Client: What surface does the binder cover on this target, a phosphotransferase family protein from Actinomycetes?

Consultant: A largely hydrophobic patch formed by an early helix, the proline-rich loop after it, and neighbouring strands and loops. All structures and binding outcomes here are computed, not measured.

Client: These are the sequences.

Target: MVQLLKRLHPLPVPDFPLGELDPFVRVSERIDVATPLTEDDRSWLRQRHEELQRQWVQRPSGLPDCVVHGDAWVGNVARTARGPILLDFERVSVGPPEWDLVSTAVKLTTTGAVSAPEYAEFCDLYGVDVTEWEGYELLAGARELRMATYAAQHAATRPEWQEEAQYRVDCLRGRRGPRPWKWTGIM

Starting binder, a 93-residue minibinder and our first reference: QYDAVFLIYLIYESAFKKKKDKSKKKIMMILFLRLMIKMIEEEAEKGSGSEHDEELLKELKELLEELQKVDDDDVDKYQKRLKDIFDKYFERQ

A model of the two together, with the target as the first chain:
């Protein structure tokens, strides 16, 4: 992952239009179809979304805007004979490179899916630790909301996702204690 | 260098597929081709190019020249040709 981001982020921004990063793409749609959740849970998620959108407009300064993948997680990395490559550029846009870093950082801070030494190696190779940046909680919150609404959308058609979706929402609402949380499945 | 060129192609291809206006799609392809030709020429000047750079440049420049003369409605045909060029040179690497 880190070596792929180190090739992507330094690219000069192309002349052809890419659009601006939207951390909340499809979040509203996912909430609307999350019928296994209660209306109270969906209402809470809508409020959380609005709160994060307001903060996004006024986000702290960080690294210069660049080309970002927009969905940079292990499921979008493939192995080839030439080494690893990024897949699925549907969310490619211009925005803060920190958004592509947060996908790894939340594995430390939200789920505990990576160890502190593993995360430290990622930071040493990339050159920045996004968790020490003033804007981290905003972007981590947006990433967590994306992960929770993704699970909630799937729960609408796949009953095996209902417990995971409810668990993620309960975590965000402060009902399951502090991070890390044992979130599983598609991230 | 080829990693950067291929990466920018993947980025461009995603943006091209999202665009519906054929005039804007044609402009986007022209901008992409100019960027690719510039990047490949710069790497060749530094001596970090590939032996296939002259063939690739020739094909990209021919496509760019033709694209400027065609109807906007033909843009998807030219995108297919561009994809075939990139598949050819990245399958050789």
């Amino acid at each position: 992952m880190v070596q792929l981001l180190k090739r992507l982020h330094p690219l000069p921004v192309p002349d052809f239009p890419l659009g601006e990063l939207d951390p909340f793409v499809r979040v509203s749609e996912r909430i609307d179809v999350a019928t296994p959740l209660t209306e109270d849970d969906r209402s809470w998620l809508r409020q959380r979304h609005e709160e994060l959108q307001r903060q996004w407009v006024q986000r702290p300064s960080g690294l210069p805007d660049c080309v970002v993948h927009g969905d940079a997680w292990v499921g979008n990395v493939a192995r080839t004979a030439r080494g690893p490559i990024l897949l699925d550029f549907e969310r490619v846009s211009v925005g803060p490179p920190e958004w592509d870093l947060v996908s790894t950082a939340v594995k430390l801070t939200t789920t505990g899916a990576v160890s502190a030494p593993e995360y430290a190696e990622f930071c040493d190779l990339y050159g920045v630790d996004v968790t020490e940046w003033e804007g981290y909680e905003l972007l981590a919150g947006a990433r967590e909301l994306r992960m929770a609404t993704y699970a909630a959308q799937h729960a609408a058609t796949r009953p095996e996702w209902q417990e995971e979706a409810q668990y993620r929402v309960d975590c965000l609402r402060g009902r399951r204690g502090p991070r890390p949380w044992k979130w599983t499945g598609i991230m | 260098q080829y990693d950067a060129v291929f990466l920018i192609y993947l980025i461009y291809e995603s943006a091209f597929k999202k665009k519906k206006d054929k005039s804007k799609k044609k402009i986007m392809m022209i901008l992409f081709l100019r960027l690719m030709i510039k990047m490949i020429e710069e790497e060749a000047e530094k001596g970090s190019g590939s032996e296939h750079d002259e063939e690739l440049l020739k094909e990209l420049k021919e496509l760019l020249e033709e694209l400027q003369k065609v109807d906007d409605d033909d843009v998807d045909k030219y995108q297919k040709r561009l994809k075939d060029i990139f598949d050819k040179y990245f399958e050789r690497q």

How do they meet?

Consultant: The binder's first helix lays L7, I8, L10 and I11 across target L8, L11, F16 and F89. Its second helix follows the target loop from P14 to P17.

Client: My claim is that the I8V+S14V+F32Y design and the reference bind about equally. True or false?

Consultant: False; it is predicted to bind far worse, with no reliable placement. In the reference, binder I8 and F32 touch target F16, while S14 hydrogen-bonds to the target's F89 backbone. Valine's side chain cannot make that bond, which may contribute.

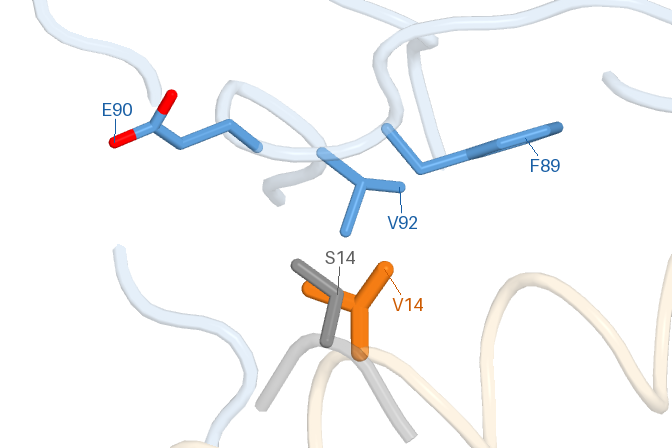
S14V beside target F89, E90 and V92, with the old side chain gray, the new one orange and target residues blue. In every panel, a dashed line is a polar contact in that particular model; the description keeps to bonds found in a majority of the models.

Client: What's the binding outcome of L10A+F32R+R92D?

Consultant: A large predicted reduction, with the binder's position uncertain. Alanine shortens binder position 10, which rests against target F89, and arginine brings charge where F32 meets target F16. Either could disturb hydrophobic packing. Binder R92 has no consistent contact to lose.

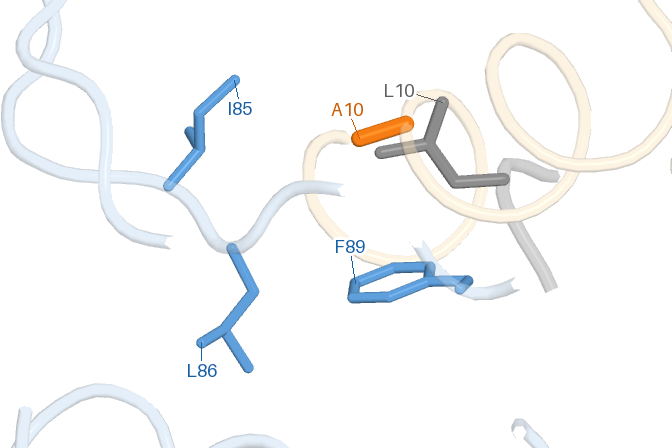
L10A with target I85, L86 and F89.

Client: Does L7K+S14G+Q93K loosen the binder's hold?

Consultant: Yes, the modelled hold is greatly reduced, and no dependable arrangement emerges. Binder L7 nestles among target L8, L11 and F89, a likely poor home for lysine's charge. Glycine removes the S14 hydroxyl and can destabilize a helix. Binder Q93 only grazes target R82.

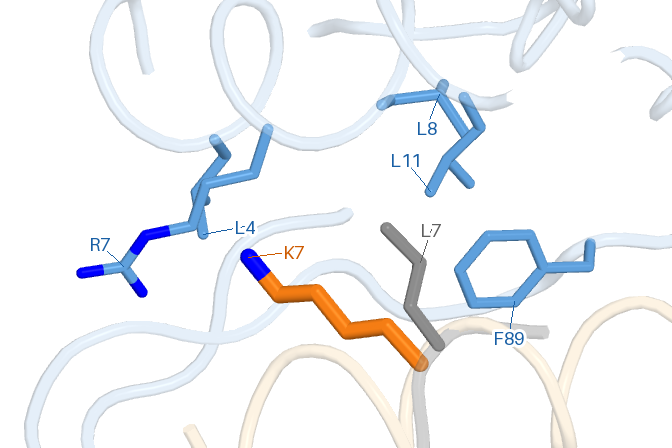
L7K, overlaid on the reference pose, with target L8, L11 and F89.

Client: Is L7A+F90N+R92L predicted to bind more strongly?

Consultant: No, it appears to bind far more weakly and has no convincing placement. Alanine probably leaves the hollow around binder L7 underfilled. Binder F90 and R92, in the fourth helix, have little or no target contact, though changing them could affect the fold.

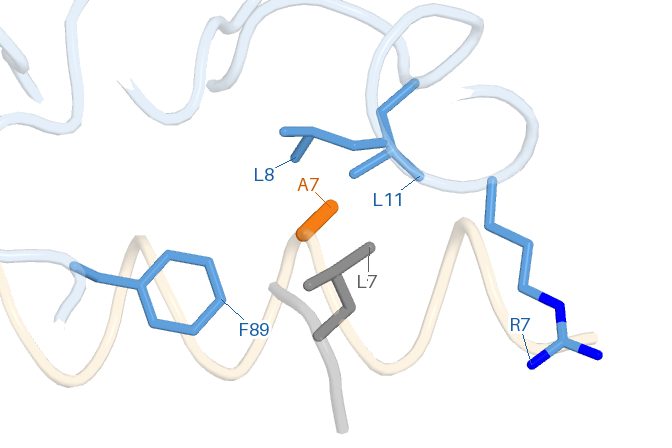
L7A, overlaid on the reference pose, with target L8, L11 and F89.

Client: Does I11M+S23K+Q93N reduce affinity?

Consultant: Yes, predicted affinity falls sharply, and the complex is uncertain. Binder I11 sits centrally against target F16, L18, F89 and V92, while S23 and Q93 contribute little contact. Methionine keeps the hydrophobic character, so the contacts offer no clear explanation.

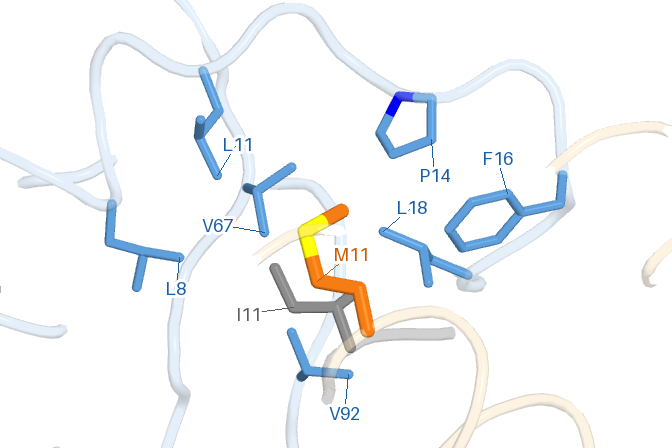
I11M, overlaid on the reference pose, with target F16, L18, V67 and V92.

Client: Does K18V+M28Y+L31N hurt binding?

Consultant: Yes, it is expected to hurt, and the placement is unreliable. Valine cannot reproduce binder K18's hydrogen bond to the target's E90 backbone. Binder M28 and L31 flank target F16, so their replacements could also alter the fit there.

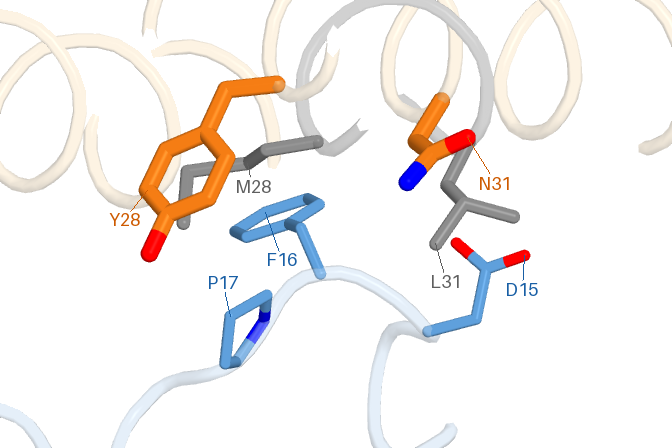
M28Y and L31N with target D15, F16 and P17.

Client: L31N+E91K+Q93W binds about as well as the reference. True or false?

Consultant: True, about equally in the prediction. Binder N31 gives up leucine's contact with target F16 and just brushes D15. W93 now leans against target R82, and position 91 remains uninvolved. L31N is tolerable here, hinting that K18V or M28Y matters more in the previous design. The reference stays.

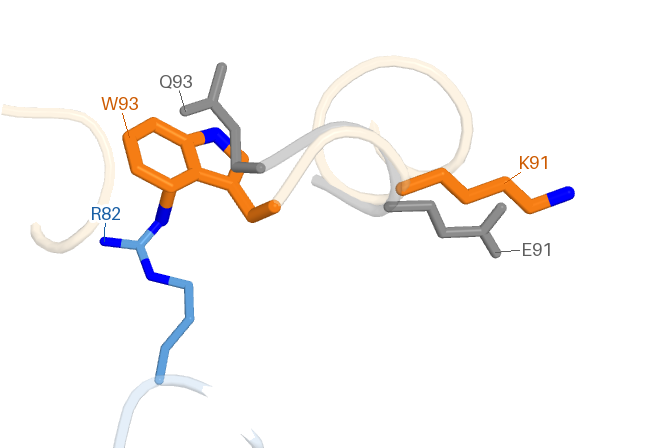
Q93W and E91K with target R82.

Client: What comes of L35Q+E91N?

Consultant: A large predicted improvement. Binder L35 simply touches target P14, whereas Q35 keeps that contact, reaches D15 and hydrogen-bonds to the backbone of V13 and D15. An amide plausibly suits this loop by pairing with its exposed backbone groups. Binder M39 gains target P12, while M28 loses P17. N91 has no consistent contact, though its share is not isolated. Both edits enter the reference.

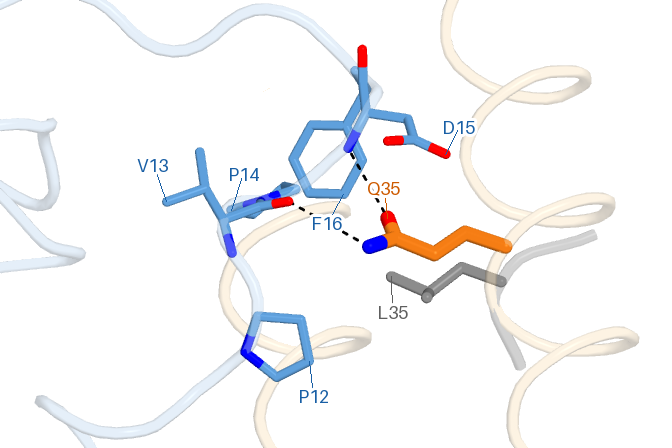
L35Q with the target loop from P12 to F16.

Client: Does L10Q+I27K+K38R weaken the hold?

Consultant: No, the modelled hold becomes firmer. Binder Q10 keeps leucine's contact with target F89 and adds a hydrogen bond to the L86 backbone. R38 forms a salt bridge with target D15 that lysine lacks, and K27 stays off the interface. Binder M28 regains target P17, while the Q35 bond to target V13 and the M39 contact go. The new polar pairings probably outweigh those losses, and all three edits carry forward.

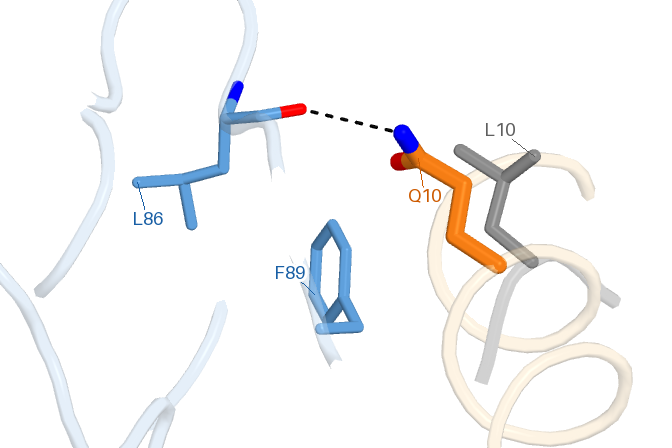
L10Q with target L86 and F89.

Client: Is I11T+A15N+L31F predicted to bind more strongly?

Consultant: No, it appears far weaker, without a trustworthy placement. Threonine puts a smaller, polar group where binder I11 meets target F16, L18, V67, F89 and V92, a plausible cost. N15 and F31 also add bulk near target F16, where the binder has alanine and leucine.

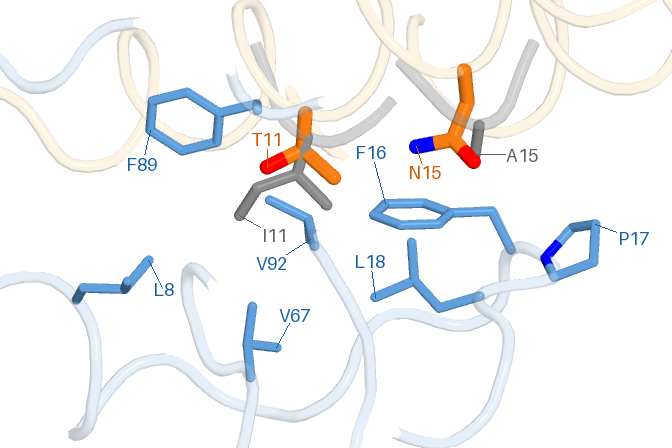
I11T and A15N with target F16, L18, V67, F89 and V92.

Client: Does S14N+F32Y+F90W lower affinity?

Consultant: No, predicted affinity seems steady. Binder N14 preserves serine's bond to the target's F89 backbone, and Y32 still meets target F16. W90 keeps a backbone bond to target R82 but drops phenylalanine's contacts with T80 and I85. Elsewhere, binder K18 gains a salt bridge with target E90 and Q10 loses its hydrogen bond, among other shifts. Tolerance of Y32 here casts suspicion on the first design's valines. Nothing carries forward.

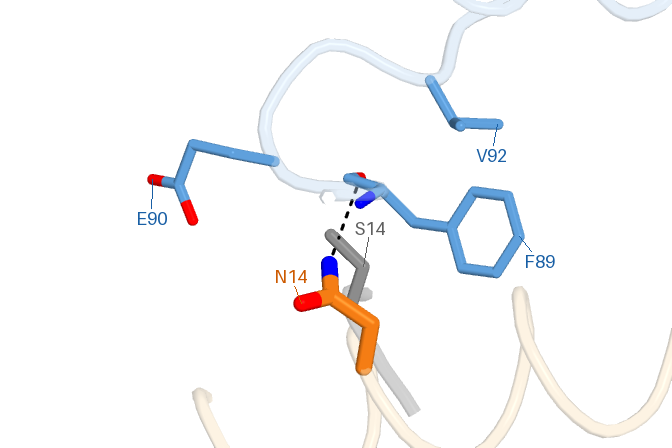
S14N with target F89, E90 and V92.

Client: Does Q1G+I11M+Y12F hurt binding?

Consultant: No, computed binding is essentially unchanged. Binder M11 trades target F89 and V92 for P14, F12 meets target F16 as tyrosine does, and G1 loses only glancing contacts. Binder F6 gains target I85, but I8 loses target L11, and the Q10 and F90 hydrogen bonds disappear. Methionine can evidently fit in this setting. The reference stays.

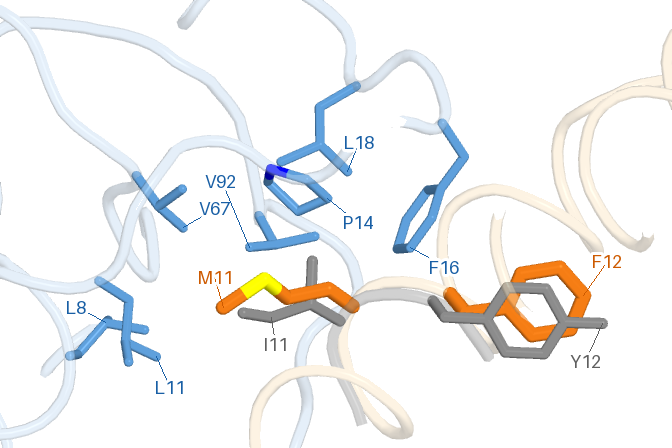
I11M and Y12F with target P14, F16, L18, V67 and V92.

Client: Q1S+D21N+F90Y and the reference bind about equally. True or false?

Consultant: True, the prediction puts them about level. Binder Y90 hydrogen-bonds to target T80 and rests against R82, but loses phenylalanine's contact with I85, perhaps an even trade. S1 only skims target R82, and position 21 remains off the interface. These edits are not kept.

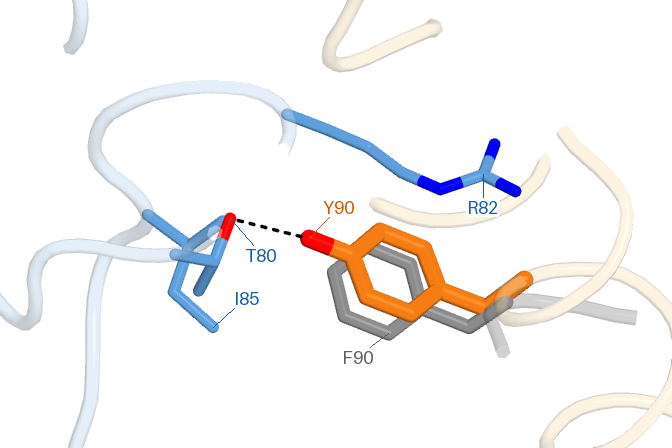
F90Y with target T80, R82 and I85.

Client: What's the outcome of L7Y+M28I+F32R?

Consultant: A large predicted reduction, with the binder's position unresolved. Tyrosine may be too bulky for binder L7's place among target R7, L8, L11 and F89. Arginine again replaces an aromatic neighbour of target F16, and isoleucine reshapes binder position 28 beside it. Their separate effects are unknown.

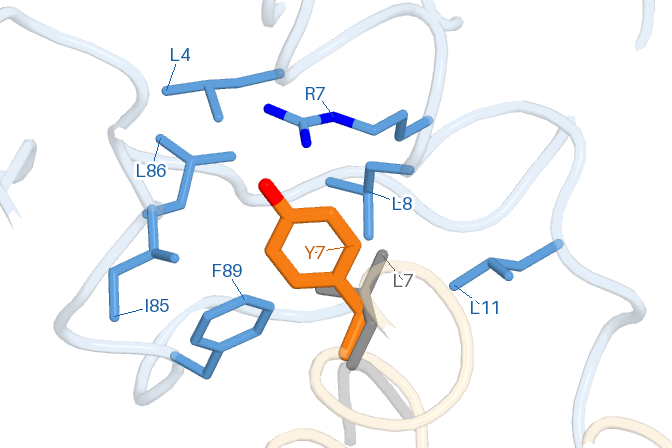
L7Y with target R7, L8, L11 and F89.

Client: Does A15I+Q35R reduce the hold?

Consultant: Yes, the modelled hold is much reduced. Binder I15 reaches target F16, L18 and V92 more fully than alanine, and R35 forms a salt bridge with target D15. However, glutamine's backbone bond and P14 contact vanish, and binder I11, M28 and L31 lose target L18, P17 and D15, respectively. The larger side chains may displace their neighbours, and binder R38 already pairs with D15 in the reference.

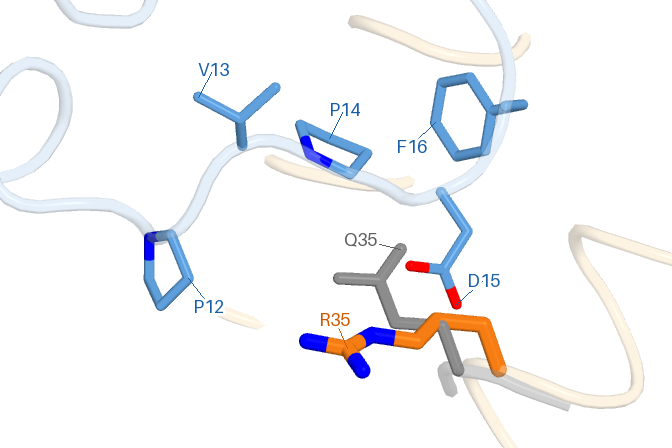
Q35R with the target loop from P12 to F16.

Client: Is I8Y+I11M+M28T predicted to bind more strongly?

Consultant: Yes, it appears to bind more strongly. Binder Y8 keeps target L11, trades F16 for P14, and hydrogen-bonds to the P12 backbone. M11 gains target P14 while giving up L18 and V92. T28 keeps target F16 but loses P17, and binder A15 settles against F16. Since I11M also occurs in weaker and comparable designs, the gain probably depends on its partners, plausibly tyrosine's new bond. All three edits are kept.

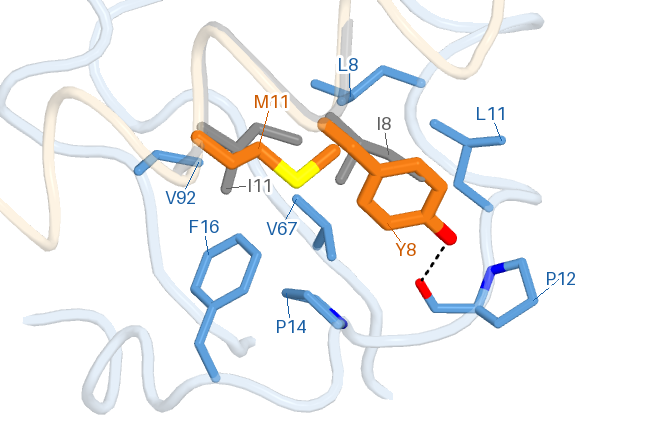
I11M and I8Y with target L11, P12, P14, F16 and V67.

Client: Which design is best overall?

Consultant: That last one, which carries I8Y+L10Q+I11M+I27K+M28T+L35Q+K38R+E91N. It is predicted to bind far better than the start, with a confidently modelled interface.

Final sequence: QYDAVFLYYQMYESAFKKKKDKSKKKKTMILFLRQMIRMIEEEAEKGSGSEHDEELLKELKELLEELQKVDDDDVDKYQKRLKDIFDKYFNRQ

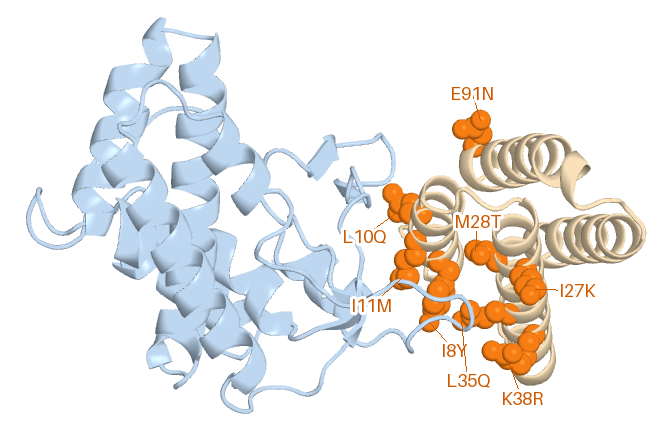
The final complex, with the target pale blue, the binder pale orange and side chains that differ from the start as orange spheres.

Client: So what does this target want from a binder?

Consultant: The predictions favor a hydrophobic centre edged by polar side chains that reach the target's backbone. At the centre, binder L7 fits against target L8, L11 and F89, and position 11 takes isoleucine or, in some settings, methionine. Aromatic residues at binder positions 12 and 32 flank target F16.

Around the edge, they favor binder Y8, Q10, S14 or N14, K18 and Q35, bonding respectively to the backbone of target P12, L86, F89, E90 and D15. Binder R38 answers the charge of target D15. The binder's ends, near target R82, seem more tolerant.

Because the edits come in groups, the cautions are inferences. The predictions argue against lysine, alanine or tyrosine at binder position 7, threonine at 11, valine or glycine at 14, more bulk at 15, and arginine at 32 or 35.